Target, mitochondrial nucleoside diphosphate kinase from Sarcopterygii: MGSLFGRVAALRALLCGPRFQCLLVRPSSGGPPWPQERTLVAVKPDGVQRRLVGTVIQRFERRGFKLVGMKMLQAPESILAEHYRDLQRKPFYPALISYMSSGPVVAMVWEGPNVVHISRAMIGHTDSTEAAPGTIRGDFSVHISRNVIHASDSVDGAQREIELWFQSSELLNWADGGHHSSCYPA

Starting design, a 66-residue minibinder: QLSYDEYYRLFAKNLKEYDSIDDGYKFKKEMLEAYKKDNGDKNYKKISIDMLIYMVDYYKDQGLLQ

The site combines a hydrophobic patch on the target (L87, P91, F92, A95, L96, Y99) with a polar region (K44, R120, T126, R146, N147). The binder covers the patch with I21 and Y25 from helix 2 and with I49, L52, I53, M55 and V56 from helix 3. Its D22, D57 and D61 form salt bridges with target K90, K44 and R120, respectively. All structures and binding effects described here are computed, not measured.

Each variant is compared with the parent, the best design up to that point. Mutated residues belong to the binder, and their contact partners belong to the target.

The first variant combines N14L and I53M. N14 in helix 1 has no consistent target contact, while I53 rests against Y99. Predicted affinity is far lower, and no reliable binding mode emerges. The responsible mutation cannot be identified from this variant alone.

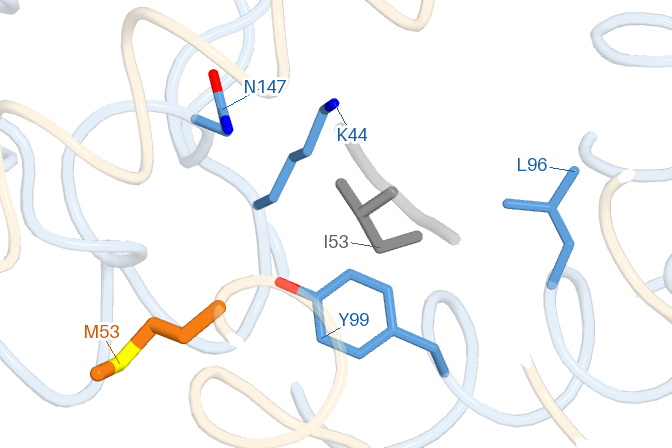
I53M with target K44, L96, Y99 and N147; close-ups show the old side chain in gray, the new one in orange and target residues in blue. These views use one predicted model apiece and draw its polar contacts as dashes; the text goes by what most predictions agree on, which may be fewer bonds.

I53M is next paired with L64K, which replaces a loop leucine that has no persistent partner. This variant ranks higher and becomes the parent. M53 keeps Y99 and also reaches K44 and L96, although V56 loses L96 and K64 stays unengaged. The longer, flexible methionine probably fills this space better than isoleucine. Its presence here also makes N14L the likelier cause of the earlier loss.

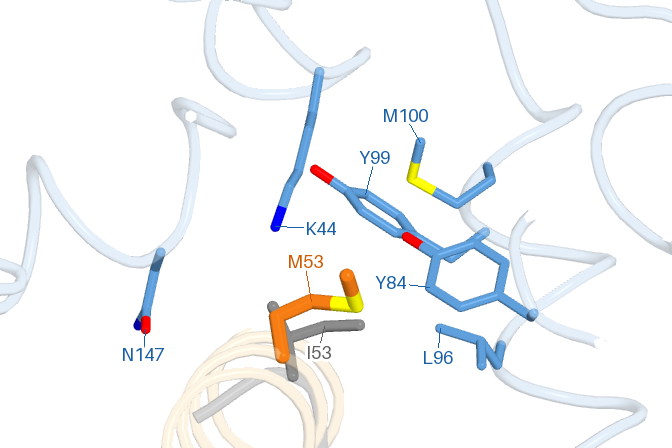
I53M with target K44, Y84, L96, Y99, M100 and N147.

K29Q changes a helix 2 residue with no stable contact, and Y54F removes the hydroxyl from a helix 3 ring that grazes R146 and N147. The pair is predicted to improve binding, and both are carried forward. F54 lies against R146, Q29 finds no partner, and L65 loses its contact with D86. The less polar ring may settle more readily against the arginine, though its contribution is not isolated.

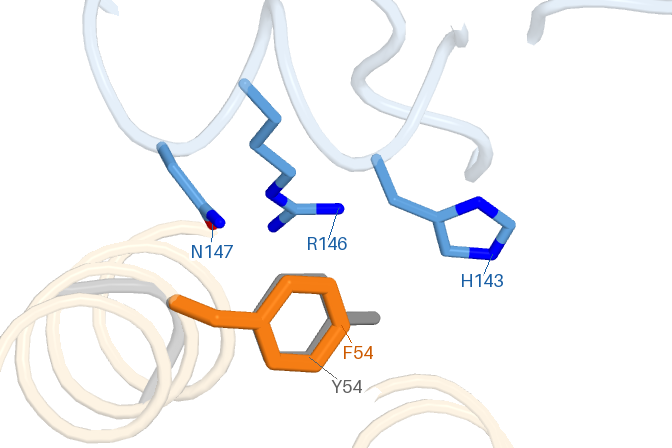
Y54F with target H143, R146 and N147.

Y25Q and L65Q replace the tyrosine that covers P91 and F92 and the loop leucine that meets L87. They are predicted to destabilize the complex severely, leaving the binder's placement uncertain. Both put a polar amide against a hydrophobic surface, a plausible reason for the loss.

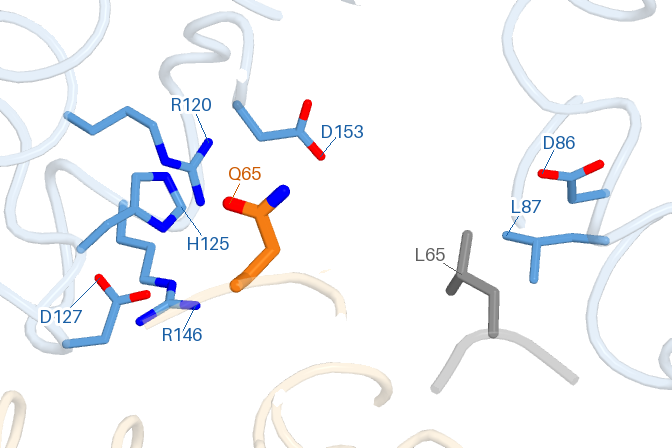
L65Q with nearby target residues, including D86, L87 and R120.

The next variant carries K46R and D57R in helix 3. K46 sits near the like-charged R50, while D57 pairs with K44 and touches H125. Predicted affinity decreases sharply, and the model finds no dependable arrangement. Charge reversal at position 57 probably turns attraction to K44 into repulsion, and R46 retains a positive charge near R50.

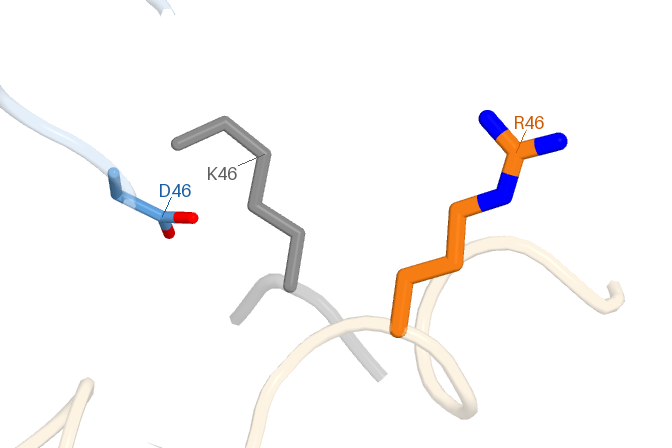
K46R with target D46.

F54R and Y58E introduce charges in place of the ring lying against R146 and a tyrosine that only brushes the same residue. The variant ranks far lower and has no well-defined bound position. An arginine at position 54 would give up the aromatic contact and might repel R146, but Y58E could also contribute.

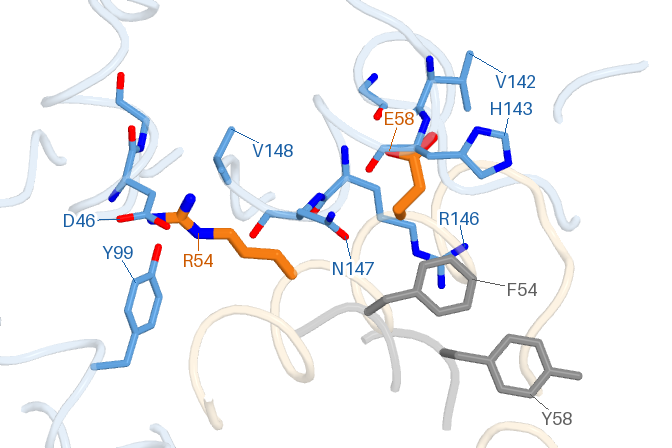
F54R and Y58E with surrounding target residues, including H143, R146 and N147.

In helix 1, Y8F removes the hydroxyl from a residue that touches H143 and hydrogen-bonds to N147. It is combined with D57Q, which neutralizes the partner of K44. Predicted affinity is lower. F8 retains only a marginal contact with N147, and Q57 merely skims R120 and R146. Either the missing hydrogen bond or the missing salt bridge could account for this.

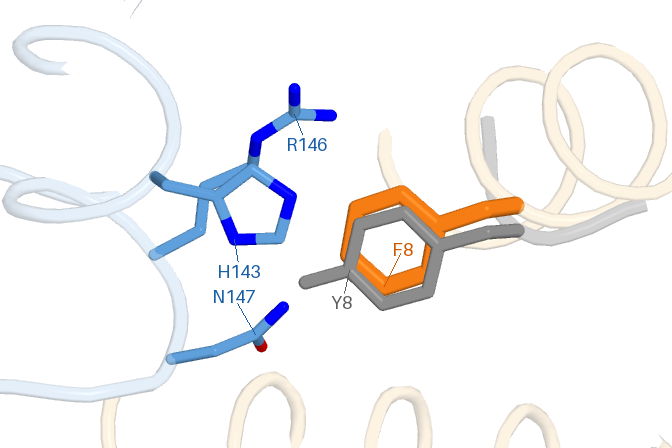
Y8F with target H143, R146 and N147.

M53I restores the starting residue where methionine spans K44, L96 and Y99, while F54Q replaces the ring beside R146. Together they are predicted to impair binding substantially. I53 reaches only Y99, and Q54 hardly meets N147. V56 gains contacts with Y84 and F92, and K60 loses D153. Reduced packing at two adjacent positions is the likely cause.

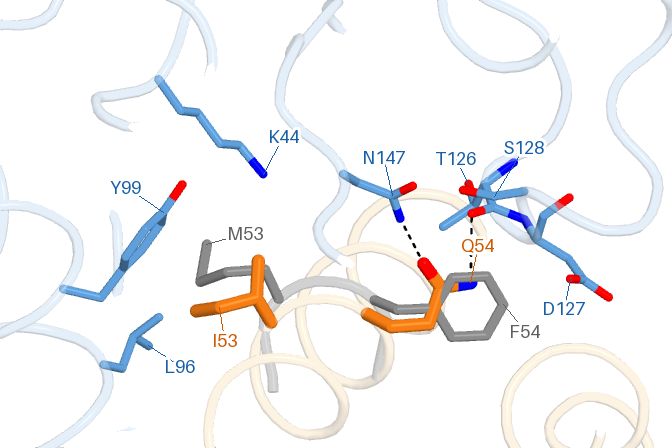
M53I and F54Q with nearby target residues, including K44, L96, Y99 and N147.

Y8H alters the tyrosine bonded to N147, and L65M alters the leucine next to L87. Predicted affinity is essentially unchanged, and the parent is retained. M65 preserves the hydrophobic contact, whereas H8 has no lasting partner. The Y8 hydrogen bond therefore appears dispensable, which points toward D57Q as a cause of the drop seen with Y8F and D57Q.

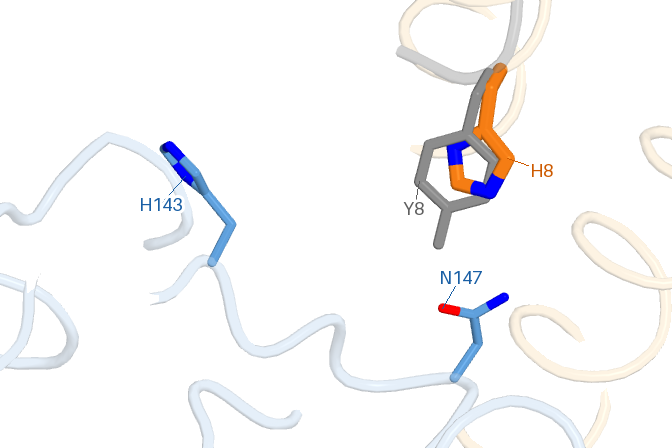
Y8H with target H143 and N147.

F54V, D57N and Q66E change the ring against R146, the aspartate paired with K44, and the terminal residue that lightly touches K90. The combination ranks lower. V54 contacts H143 and makes a backbone hydrogen bond to N147, while N57 bonds to the backbone of R146. E66 remains at the fringe of K90, and K60 again loses D153. The new hydrogen bonds apparently do not make up for the lost ring and salt bridge.

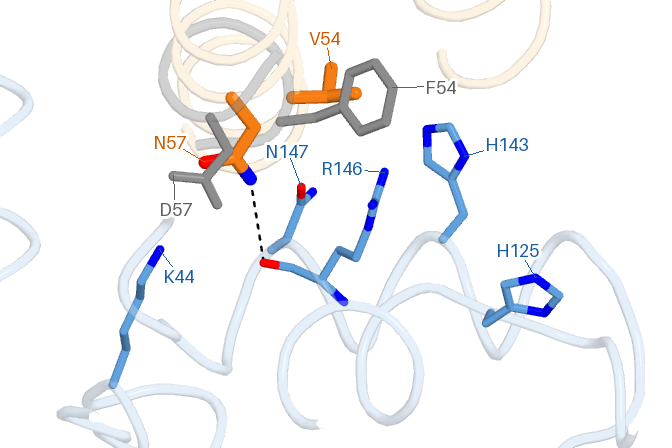
D57N and F54V with target K44, H125, H143, R146 and N147.

K28M and N39H alter helix 2 residues without regular contacts. They accompany K60R, at a helix 3 lysine that touches D153 and forms a salt bridge with E161. This set is predicted to stabilize the complex and becomes the new parent. M28 and H39 remain unengaged, while R60 loses the salt bridge and only grazes H83, Y84, H150 and D153. These contacts do not explain the gain.

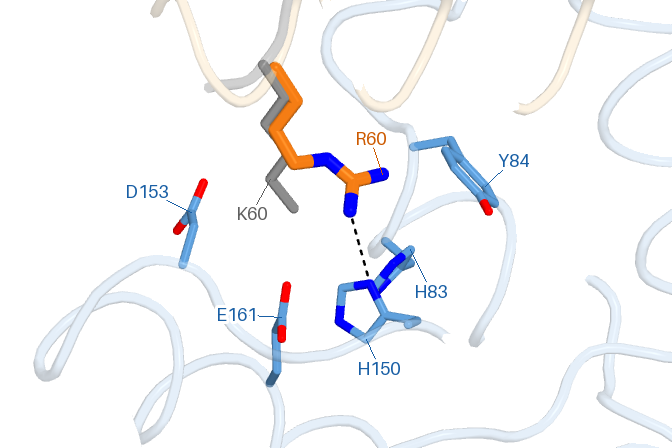
K60R with target H83, Y84, H150, D153 and E161.

M53S shortens the side chain that meets K44, L96 and Y99, and K64L returns the unengaged loop position to leucine. Predicted affinity decreases greatly. S53 hydrogen-bonds to K44 and the backbone of N147, R60 gains a salt bridge with E161, and L64 still has no partner. Polar contacts seem a poor substitute for methionine's hydrophobic packing, although position 64 may also matter.

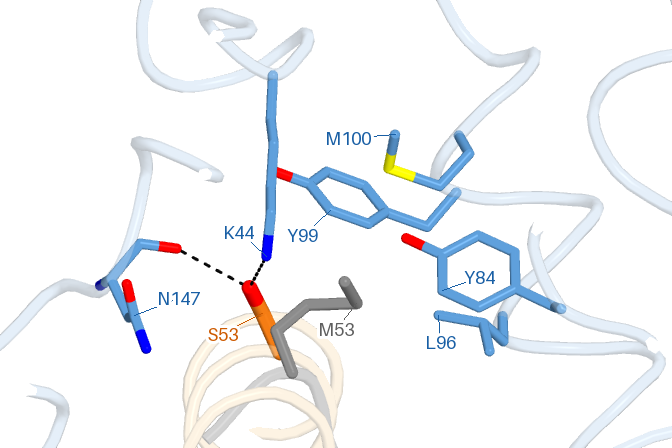
M53S with target K44, Y84, L96, Y99, M100 and N147.

D50W and M55W place tryptophans in helix 3, where D50 lies near the like-charged D46 and M55 rests against F92. The variant ranks far below the parent, and its docking is unresolved. The bulky rings may crowd the interface enough to outweigh any relief of charge repulsion.

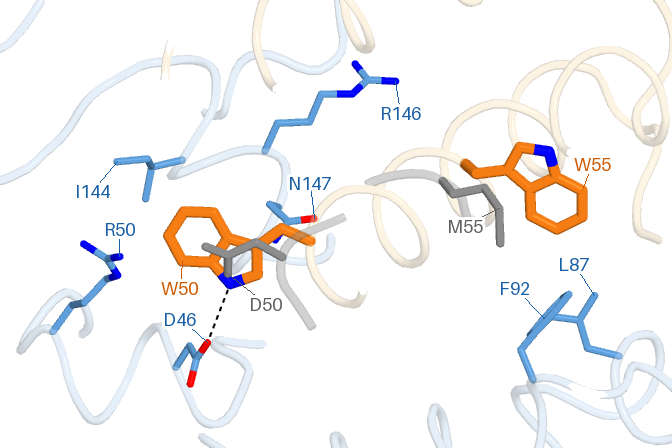
D50W and M55W with nearby target residues, including D46, R50, L87 and F92.

Y8F is now combined with D22S and Y25F. In this parent, Y8 only skirts R146 and N147, D22 pairs with K90, and Y25 covers P91 and F92. The mutations are predicted to impair binding. F8 lies against H143 and N147, and F25 keeps the tyrosine's contacts, but S22 scarcely reaches K90. Loss of that salt bridge is the simplest explanation, though the missing hydroxyls could contribute.

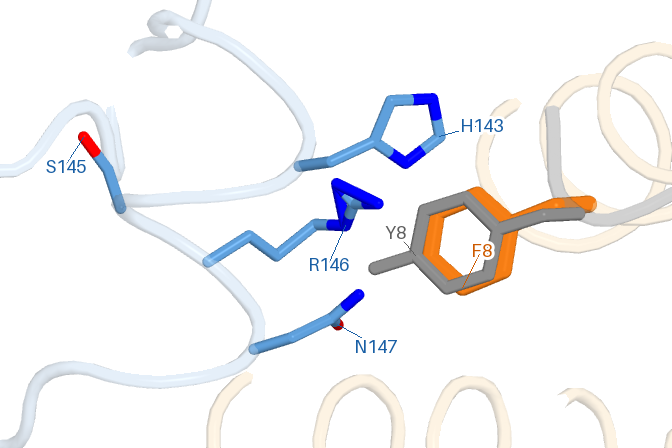
Y8F with target H143, S145, R146 and N147.

D5E lengthens a helix 1 residue at the edge of V142 and H143, and I49L changes the branching of a side chain against Y99. Predicted affinity is lower. E5 makes only glancing contacts with F140 and I144, and L49 still meets Y99. The contacts offer no clear reason for the decrease.

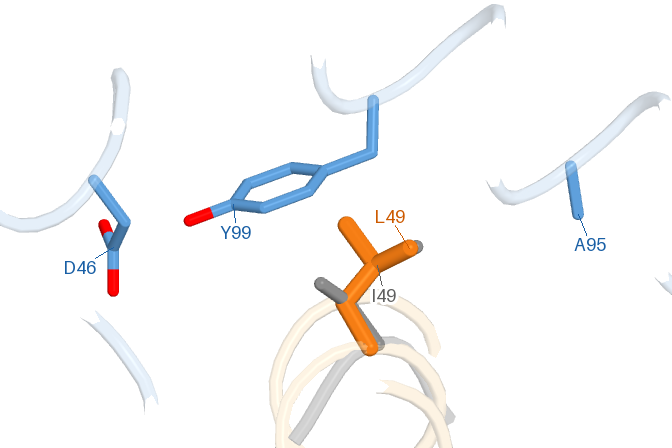
I49L with target D46, A95 and Y99.

The best design carries K28M, K29Q, N39H, I53M, Y54F, K60R and L64K. It ranks far higher than the starting design, and its interface is predicted with confidence.

Final sequence: QLSYDEYYRLFAKNLKEYDSIDDGYKFMQEMLEAYKKDHGDKNYKKISIDMLMFMVDYYRDQGKLQ

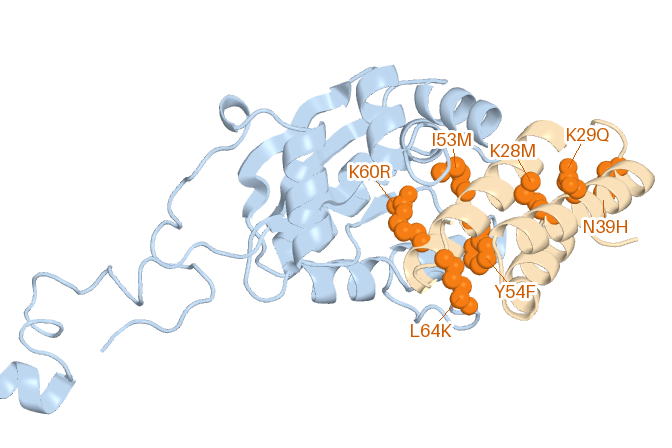
The final complex, with the target in pale blue, the binder in pale orange and side chains that differ from the start as orange spheres.

The predictions favor a binder that covers the target's hydrophobic patch with nonpolar and aromatic side chains, mainly from helix 3. Methionine suits position 53, where it spans K44, L96 and Y99, and phenylalanine suits position 54, which lies against T126 and N147 in the final model. I21, Y25, L52 and M55 surround F92, I49 meets Y99, and V56 and L65 cover L87, with methionine apparently tolerated at 65. Acidic residues complement the target's basic ones: D57 with K44, D22 with K90 and D61 with R120. I21, L52, V56 and D61 were never varied, so their roles rest on modelled contacts alone.

The predictions disfavor small or polar replacements at 53 and 54, glutamine at 25 and 65, tryptophan at 50 and 55, and loss of the negative charge at 57 or 22. Leucine at 14 is also suspect, despite the lack of a target contact there in the starting design. Because mutations were tested in groups, these preferences are inferences, best supported at 53, 54 and 57, where several substitutions point the same way.